Engineer: The target is octopus Glutaredoxin-C4: MGNIEELVLSKINSKKVVIFSKSFCPFCSKAKQAFKDHIGSIITPDDYEVMELEDHPDAEKILDYLLDFTGSRTVPRVFINGVCIGGGDETVRLNCAGDLRRQLEM

The starting nanobody, numbered sequentially along its chain: QVQLQESGGGLVQAGGSLRLSCAGSGRTSSINVMAWFRQAPGKEREFVSSIHIKFGMTVYRDSVKGRFTIARDNAANAVYLQMNSLKPEDTAVYYCAAQLRGSVPLYWGQGTQVTVSS

Predicted starting complex, target first:
């Protein structure tokens, strides 16, 4: 589906940080908190966007495209500067190691 | 499974231009995203630009927007970075990187030096 590919790619490229998420998911909450720790210092609120999928009419198609793109359809799917960095566990590990700050200072 | 080779670096006066190229070999049909990063002496490596290979959508760090252009040459399995209006702060080693479909870790080139004299 060209429309779904364009939707996802346009979103990914629209902000410095983009997270595909479900609002009730604990791993999504952890990933969001990792970025929120840097808002107001390294990045601004305008650099950060979350796309919540649980009520999106095309959620399954979006997740299928993210599977093709990143190797996983699980949420969260996290992108910095158009490049996937992984999911919630990867984001938290990078943040604890200081590597998330480094990628955001770009 | 993918190897990347940068070229086109060199010494240039401020205000000048350079074109960097990154040639891929191996399983290049699996490449989803190509990117340029740079690292100045004593600084952390930083993102410069990326391009989605299939759809051509691009991202640029703010400080290079309007001056740098990333593009893919599909016939050559390569990407290039056209750098115009170069400034001394653009001095760095520039690295090409690729993210493959279905995978997160990046493949890295060896880097090419860009030096912009004032």
């Amino acid at each position: 589906m060209g429309n779904i590919e364009e939707l996802v790619l346009s979103k990914i490229n629209s902000k410095k940080v983009v997270i595909f998420s479900k609002s009730f998911c604990p791993f999504c909450s952890k990933a969001k908190q990792a970025f929120k720790d840097h808002i107001g210092s390294i990045i601004t609120p305008d650099d950060y966007e979350v796309m919540e999928l649980e009520d999106h009419p095309d959620a399954e198609k979006i997740l299928d495209y993210l599977l093709d793109f990143t190797g996983s359809r699980t949420v969260p799917r996290v992108f910095i500067n158009g490049v996937c960095i992984g999911g919630g566990d990867e984001t938290v590990r990078l943040n604890c190691a200081g590597d998330l700050r480094r990628q955001l200072e770009m | 499974q993918v190897q990347l080779q940068e070229s086109g670096g060199g010494l240039v006066q401020a205000g000048g231009s350079l074109r960097l190229s990154c040639a891929g070999s191996g399983r290049t049909s699996s490449i989803n995203v190509m990117a340029w990063f740079r690292q100045a002496p004593g600084k952390e490596r930083e993102f410069v630009s990326s391009i989605h290979i299939k759809f051509g959508m691009t991202v640029y760090r703010d400080s290079v927007k309007g001056r740098f252009t990333i593009a893919r040459d599909n016939a050559a399995n390569a990407v290039y970075l056209q750098m115009n209006s170069l400034k001394p702060e653009d001095t760095a080693v520039y690295y090409c990187a690729a993210q493959l479909r279905g995978s997160v870790p990046l493949y890295w080139g060896q880097g090419t030096q860009v030096t912009v004299s004032s």

Analyst: Every structure and binding outcome here is a computed prediction, and nothing is measured.

Engineer: The first step is V59S in CDR2, where valine packs against the target's N81. Does it weaken or strengthen the grip?

Analyst: It is predicted to strengthen it, giving a new lead. Serine keeps N81 and hydrogen-bonds to the target's N13, so a small polar group probably suits this spot. Binder H52 and M57 also gain contacts, while N32 loses a hydrogen bond.

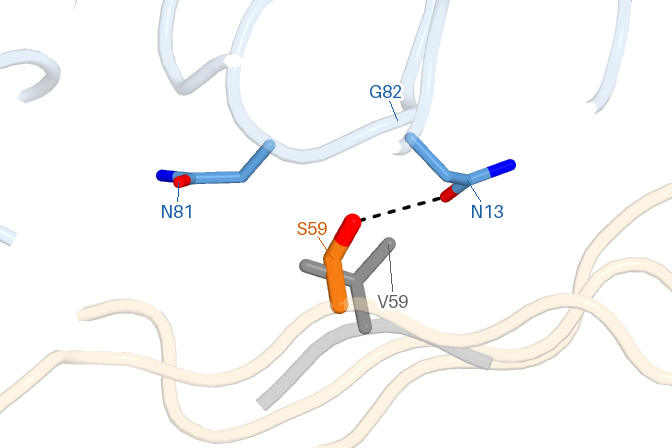
V59S beside target N13, N81 and G82, with the old side chain gray, the new one orange and target residues blue. Throughout, dashed lines are the polar contacts of just the one model drawn; the description keeps to bonds found in a majority of the models.

Engineer: F55 in CDR2 lies against the target's helical E5, E6 and L9. Should I worry about F55L?

Analyst: No, predicted binding is about the same, and the lead stays. Leucine covers the same residues, suggesting the ring is dispensable.

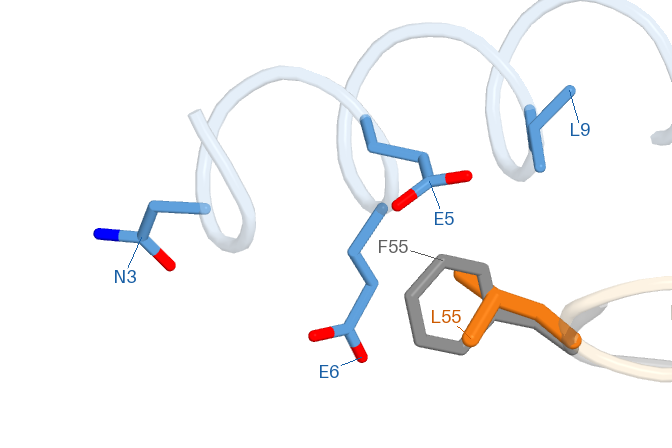
F55L with target E5, E6 and L9.

Engineer: S59 touches the target's N13 and N81. How does S59D alter the interaction?

Analyst: The predicted interaction is greatly diminished, with no reliable pose. Burying a charge between those neutral amides may be too costly.

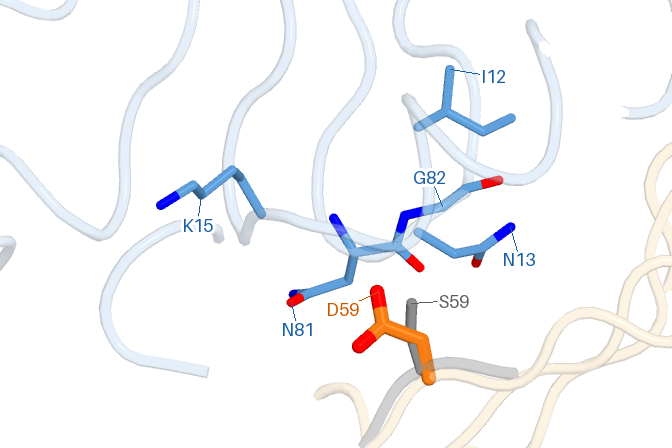
S59D overlaid on the earlier pose, near target N13 and N81.

Engineer: L106 in CDR3 only grazes the target's V83. Does L106T enhance binding?

Analyst: No, predicted binding drops sharply, and the complex becomes uncertain. So faint a contact doesn't explain that; perhaps leucine supports the loop.

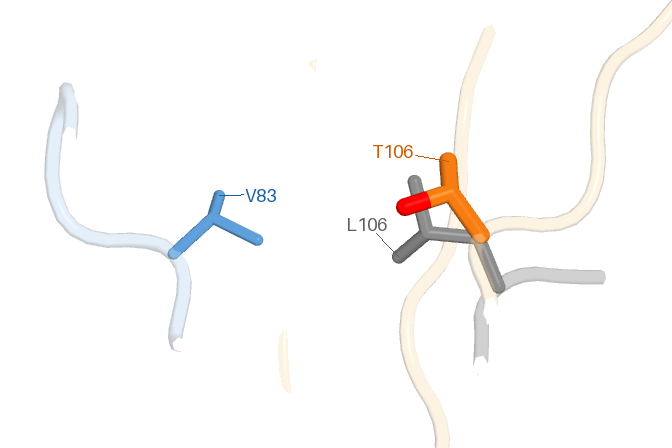
L106T with target V83.

Engineer: M57 in CDR2 rests on the target's E6, L9 and S10. Would you expect M57S to help engagement?

Analyst: No, it should hinder it severely, and no dependable pose emerges. Serine is probably too short to cover that helix.

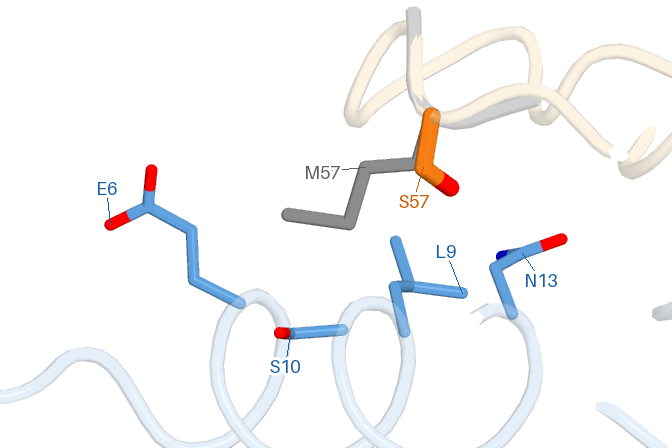
M57S overlaid on the earlier pose, near target E6, L9 and S10.

Engineer: How does M57W, replacing that same methionine, compare with the current lead?

Analyst: It is predicted to bind far more weakly, without a settled pose. The rigid double ring may not fit where flexible methionine does.

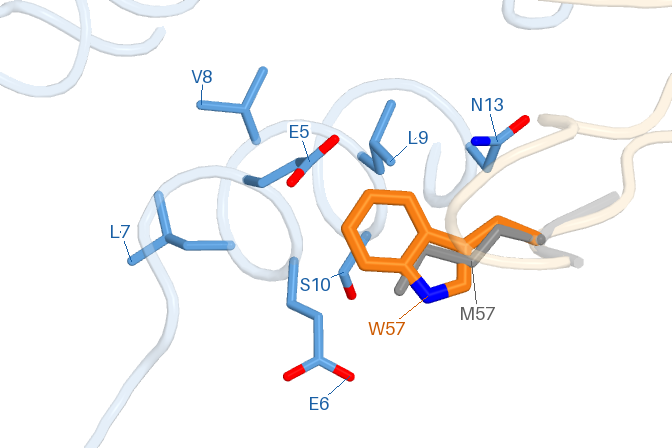
M57W overlaid on the earlier pose, near target E6, L9, S10 and N13.

Engineer: V104 in CDR3 packs on the target's strand at C84 and I85. Does V104T loosen or tighten the grip?

Analyst: It loosens it in the prediction. Threonine keeps only I85, and binder S59 and R61 lose packing on target N81 and M106. Swapping a methyl for a hydroxyl probably suits this greasy patch poorly.

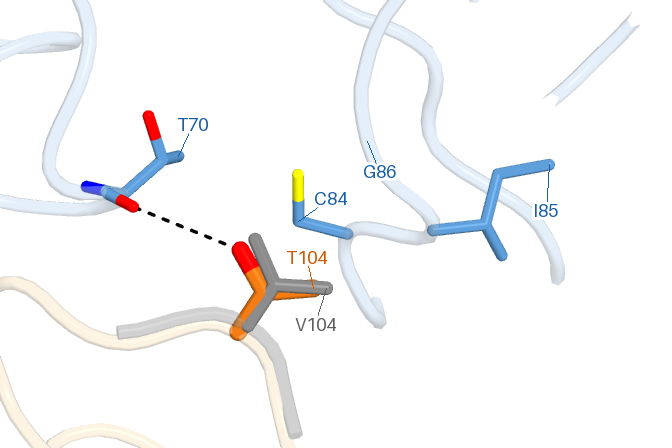
V104T with target C84 and I85.

Engineer: G102 in CDR3 makes backbone hydrogen bonds with the target's D68 and F69. Could G102D wreck binding?

Analyst: Yes, binding is predicted to worsen greatly, with no trustworthy pose. Aspartate may distort this close backbone approach or repel D68.

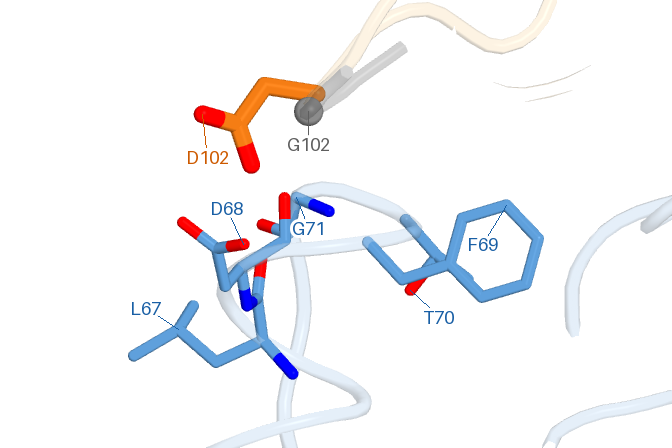
G102D overlaid on the earlier pose, near target D68 and F69.

Engineer: Back to V104, against target C84 and I85. What does V104I do to the interaction?

Analyst: It is much diminished in the model, and the binder's placement is unclear. Together with threonine, this suggests a site sensitive to both size and polarity.

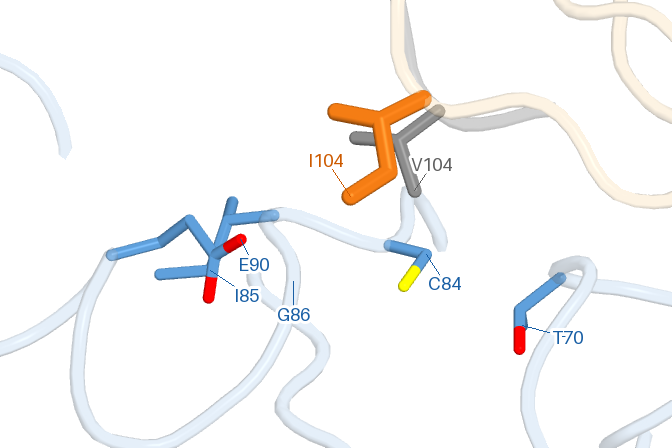
V104I overlaid on the earlier pose, near target C84, I85 and G86.

Engineer: V33 in CDR1 packs against the target's F69. Does V33Y improve binding?

Analyst: No, predicted binding falls steeply, leaving no convincing pose. Tyrosine may be hard to accommodate among its present neighbours.

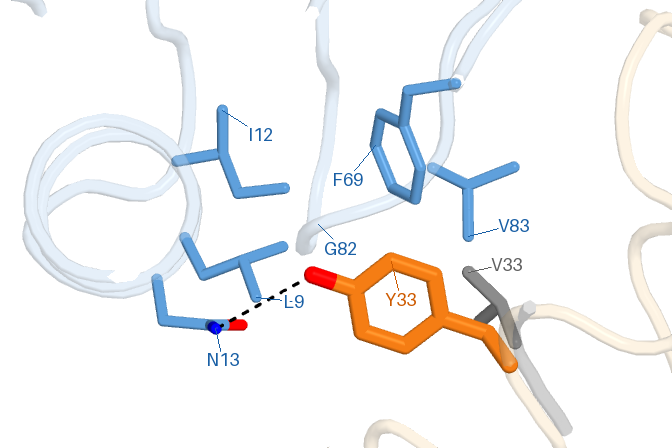
V33Y with target F69, G82 and V83.

Engineer: N32, next door, also leans on target F69. Should N32V help?

Analyst: No, modelled engagement seems unaffected, so the lead still carries only V59S. Valine keeps F69, and binder V104 adds target G86. The amide appears nonessential.

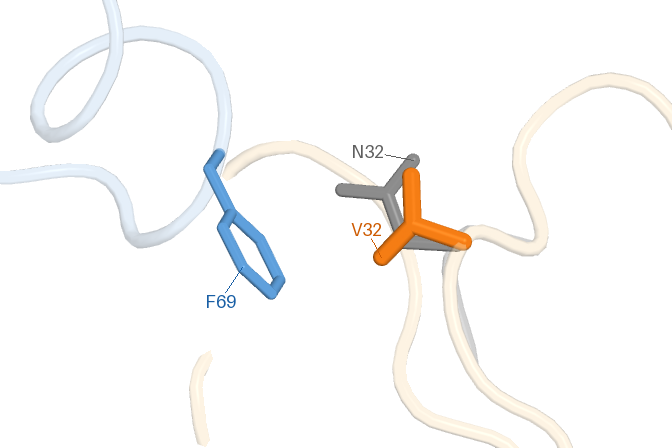
N32V with target F69.

Engineer: H52 in CDR2 touches the target's L9, I12 and F69 and hydrogen-bonds to its G82 backbone. How does H52F compare?

Analyst: It is predicted to bind more tightly and becomes the current lead. Phenylalanine packs on all four plus N13, probably suiting this largely hydrophobic patch better. Binder N32 and T58 gain hydrogen bonds and L106 packs on target V83, while S50 and S59 lose their hydrogen bonds and S59 leaves N81.

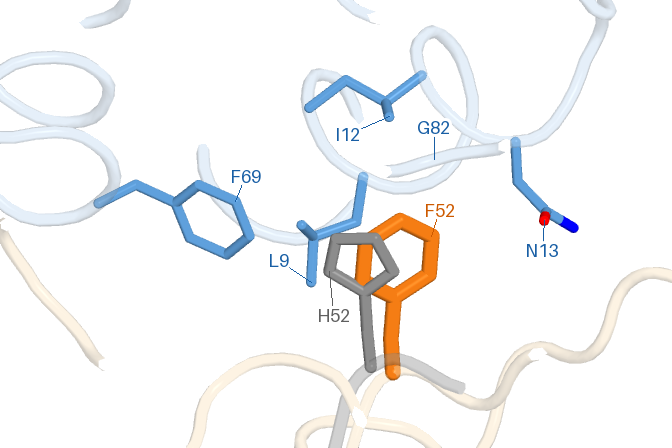
H52F with target L9, I12, N13, F69 and G82.

Engineer: M57 still sits on target E6, L9 and S10. Does M57Y weaken or strengthen the grip?

Analyst: Neither, the predicted grip is essentially unchanged, so methionine stays. Tyrosine trades E6 for N13, and binder S50 and S59 regain their hydrogen bonds. A single ring may cover the helix without tryptophan's bulk, though tryptophan was tried before H52F.

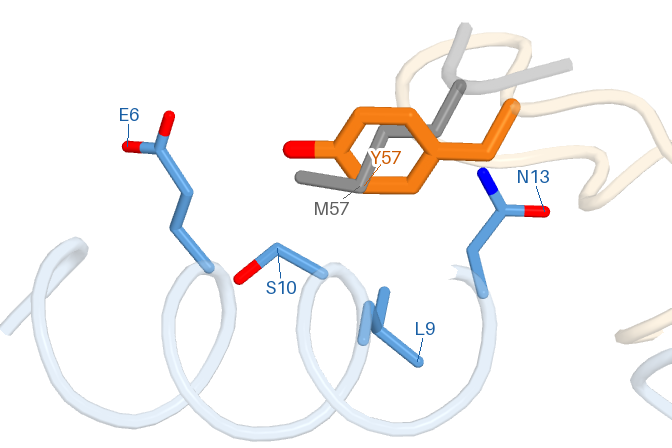
M57Y with target E6, L9, S10 and N13.

Engineer: V33 now only brushes target F69 and G82. Is V33F a cause for concern?

Analyst: No, it should enhance binding, and it joins the lead. The ring packs on target G82 and V83, probably filling spare room. Tyrosine's poor result could reflect its hydroxyl or the histidine then at binder position 52.

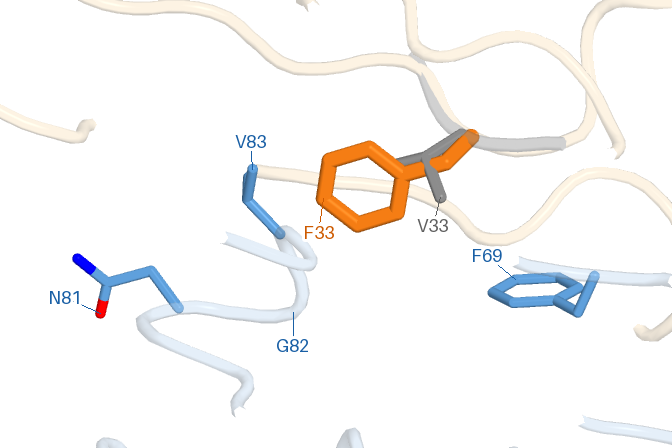
V33F with target F69, G82 and V83.

Engineer: F52 contacts target L9, I12, N13, F69 and G82. How does the reversal, F52H, alter the interaction?

Analyst: The computed interaction is greatly diminished, with no credible pose. Histidine was tolerated alongside V33, so a ring at 33 may need phenylalanine at 52, which would also fit the V33Y result.

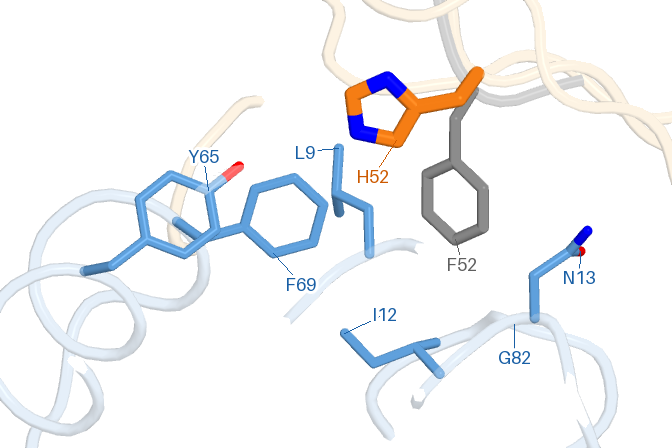
F52H overlaid on the earlier pose, near target L9, I12, F69 and G82.

Engineer: F55 lies on target E5, E6 and L9. Does F55H enhance binding?

Analyst: Yes, in the prediction, and it is carried forward. Histidine keeps E5 and L9 and hydrogen-bonds to E6, which neither phenylalanine nor leucine can do; that may explain the gain. Binder S59 picks up target N13, although K54 loses a salt bridge to E5, and F52 and M57 each shed a contact.

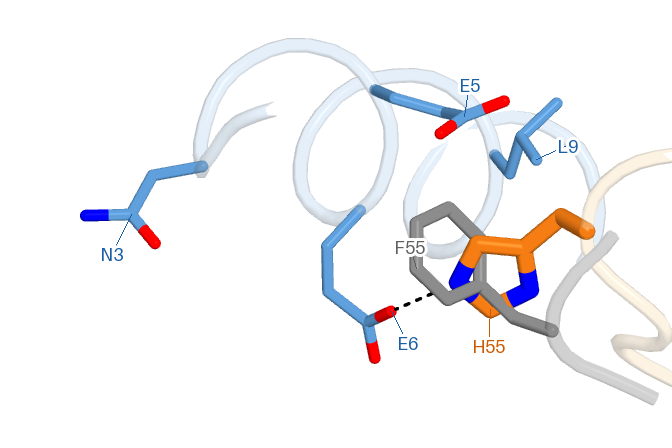
F55H with target E5, E6 and L9.

Engineer: Which design is best overall?

Analyst: The one combining V33F, H52F, F55H and V59S, with a confidently modelled interface and far better predicted binding than the start: QVQLQESGGGLVQAGGSLRLSCAGSGRTSSINFMAWFRQAPGKEREFVSSIFIKHGMTSYRDSVKGRFTIARDNAANAVYLQMNSLKPEDTAVYYCAAQLRGSVPLYWGQGTQVTVSS

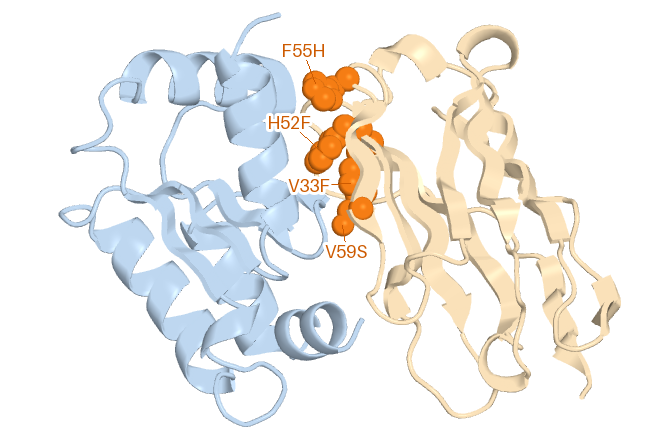
The whole final complex, target pale blue and binder pale orange, with side chains that differ from the start as orange spheres.

Engineer: What does this target want from a binder?

Analyst: The predictions favor hydrophobic packing with small polar touches around it. Binder F52 covers target L9, I12 and F69, and F33 covers G82 and V83. Along the target's first helix, they favor histidine at binder 55 for E6, methionine or tyrosine at 57 for L9 and S10, and small, neutral serine at 59 beside N13.

In CDR3, they favor keeping G102, V104 against target I85, and L106 against V83. Binder Q99 bonds to the target's C84 backbone, R101 pairs with D68, and framework F37 and F47 touch M106 and N81, though no mutation probes these.

They disfavor aspartate at binder 59 or 102, serine or tryptophan at 57, threonine at 104 or 106, isoleucine at 104, and an aromatic 33 paired with histidine at 52.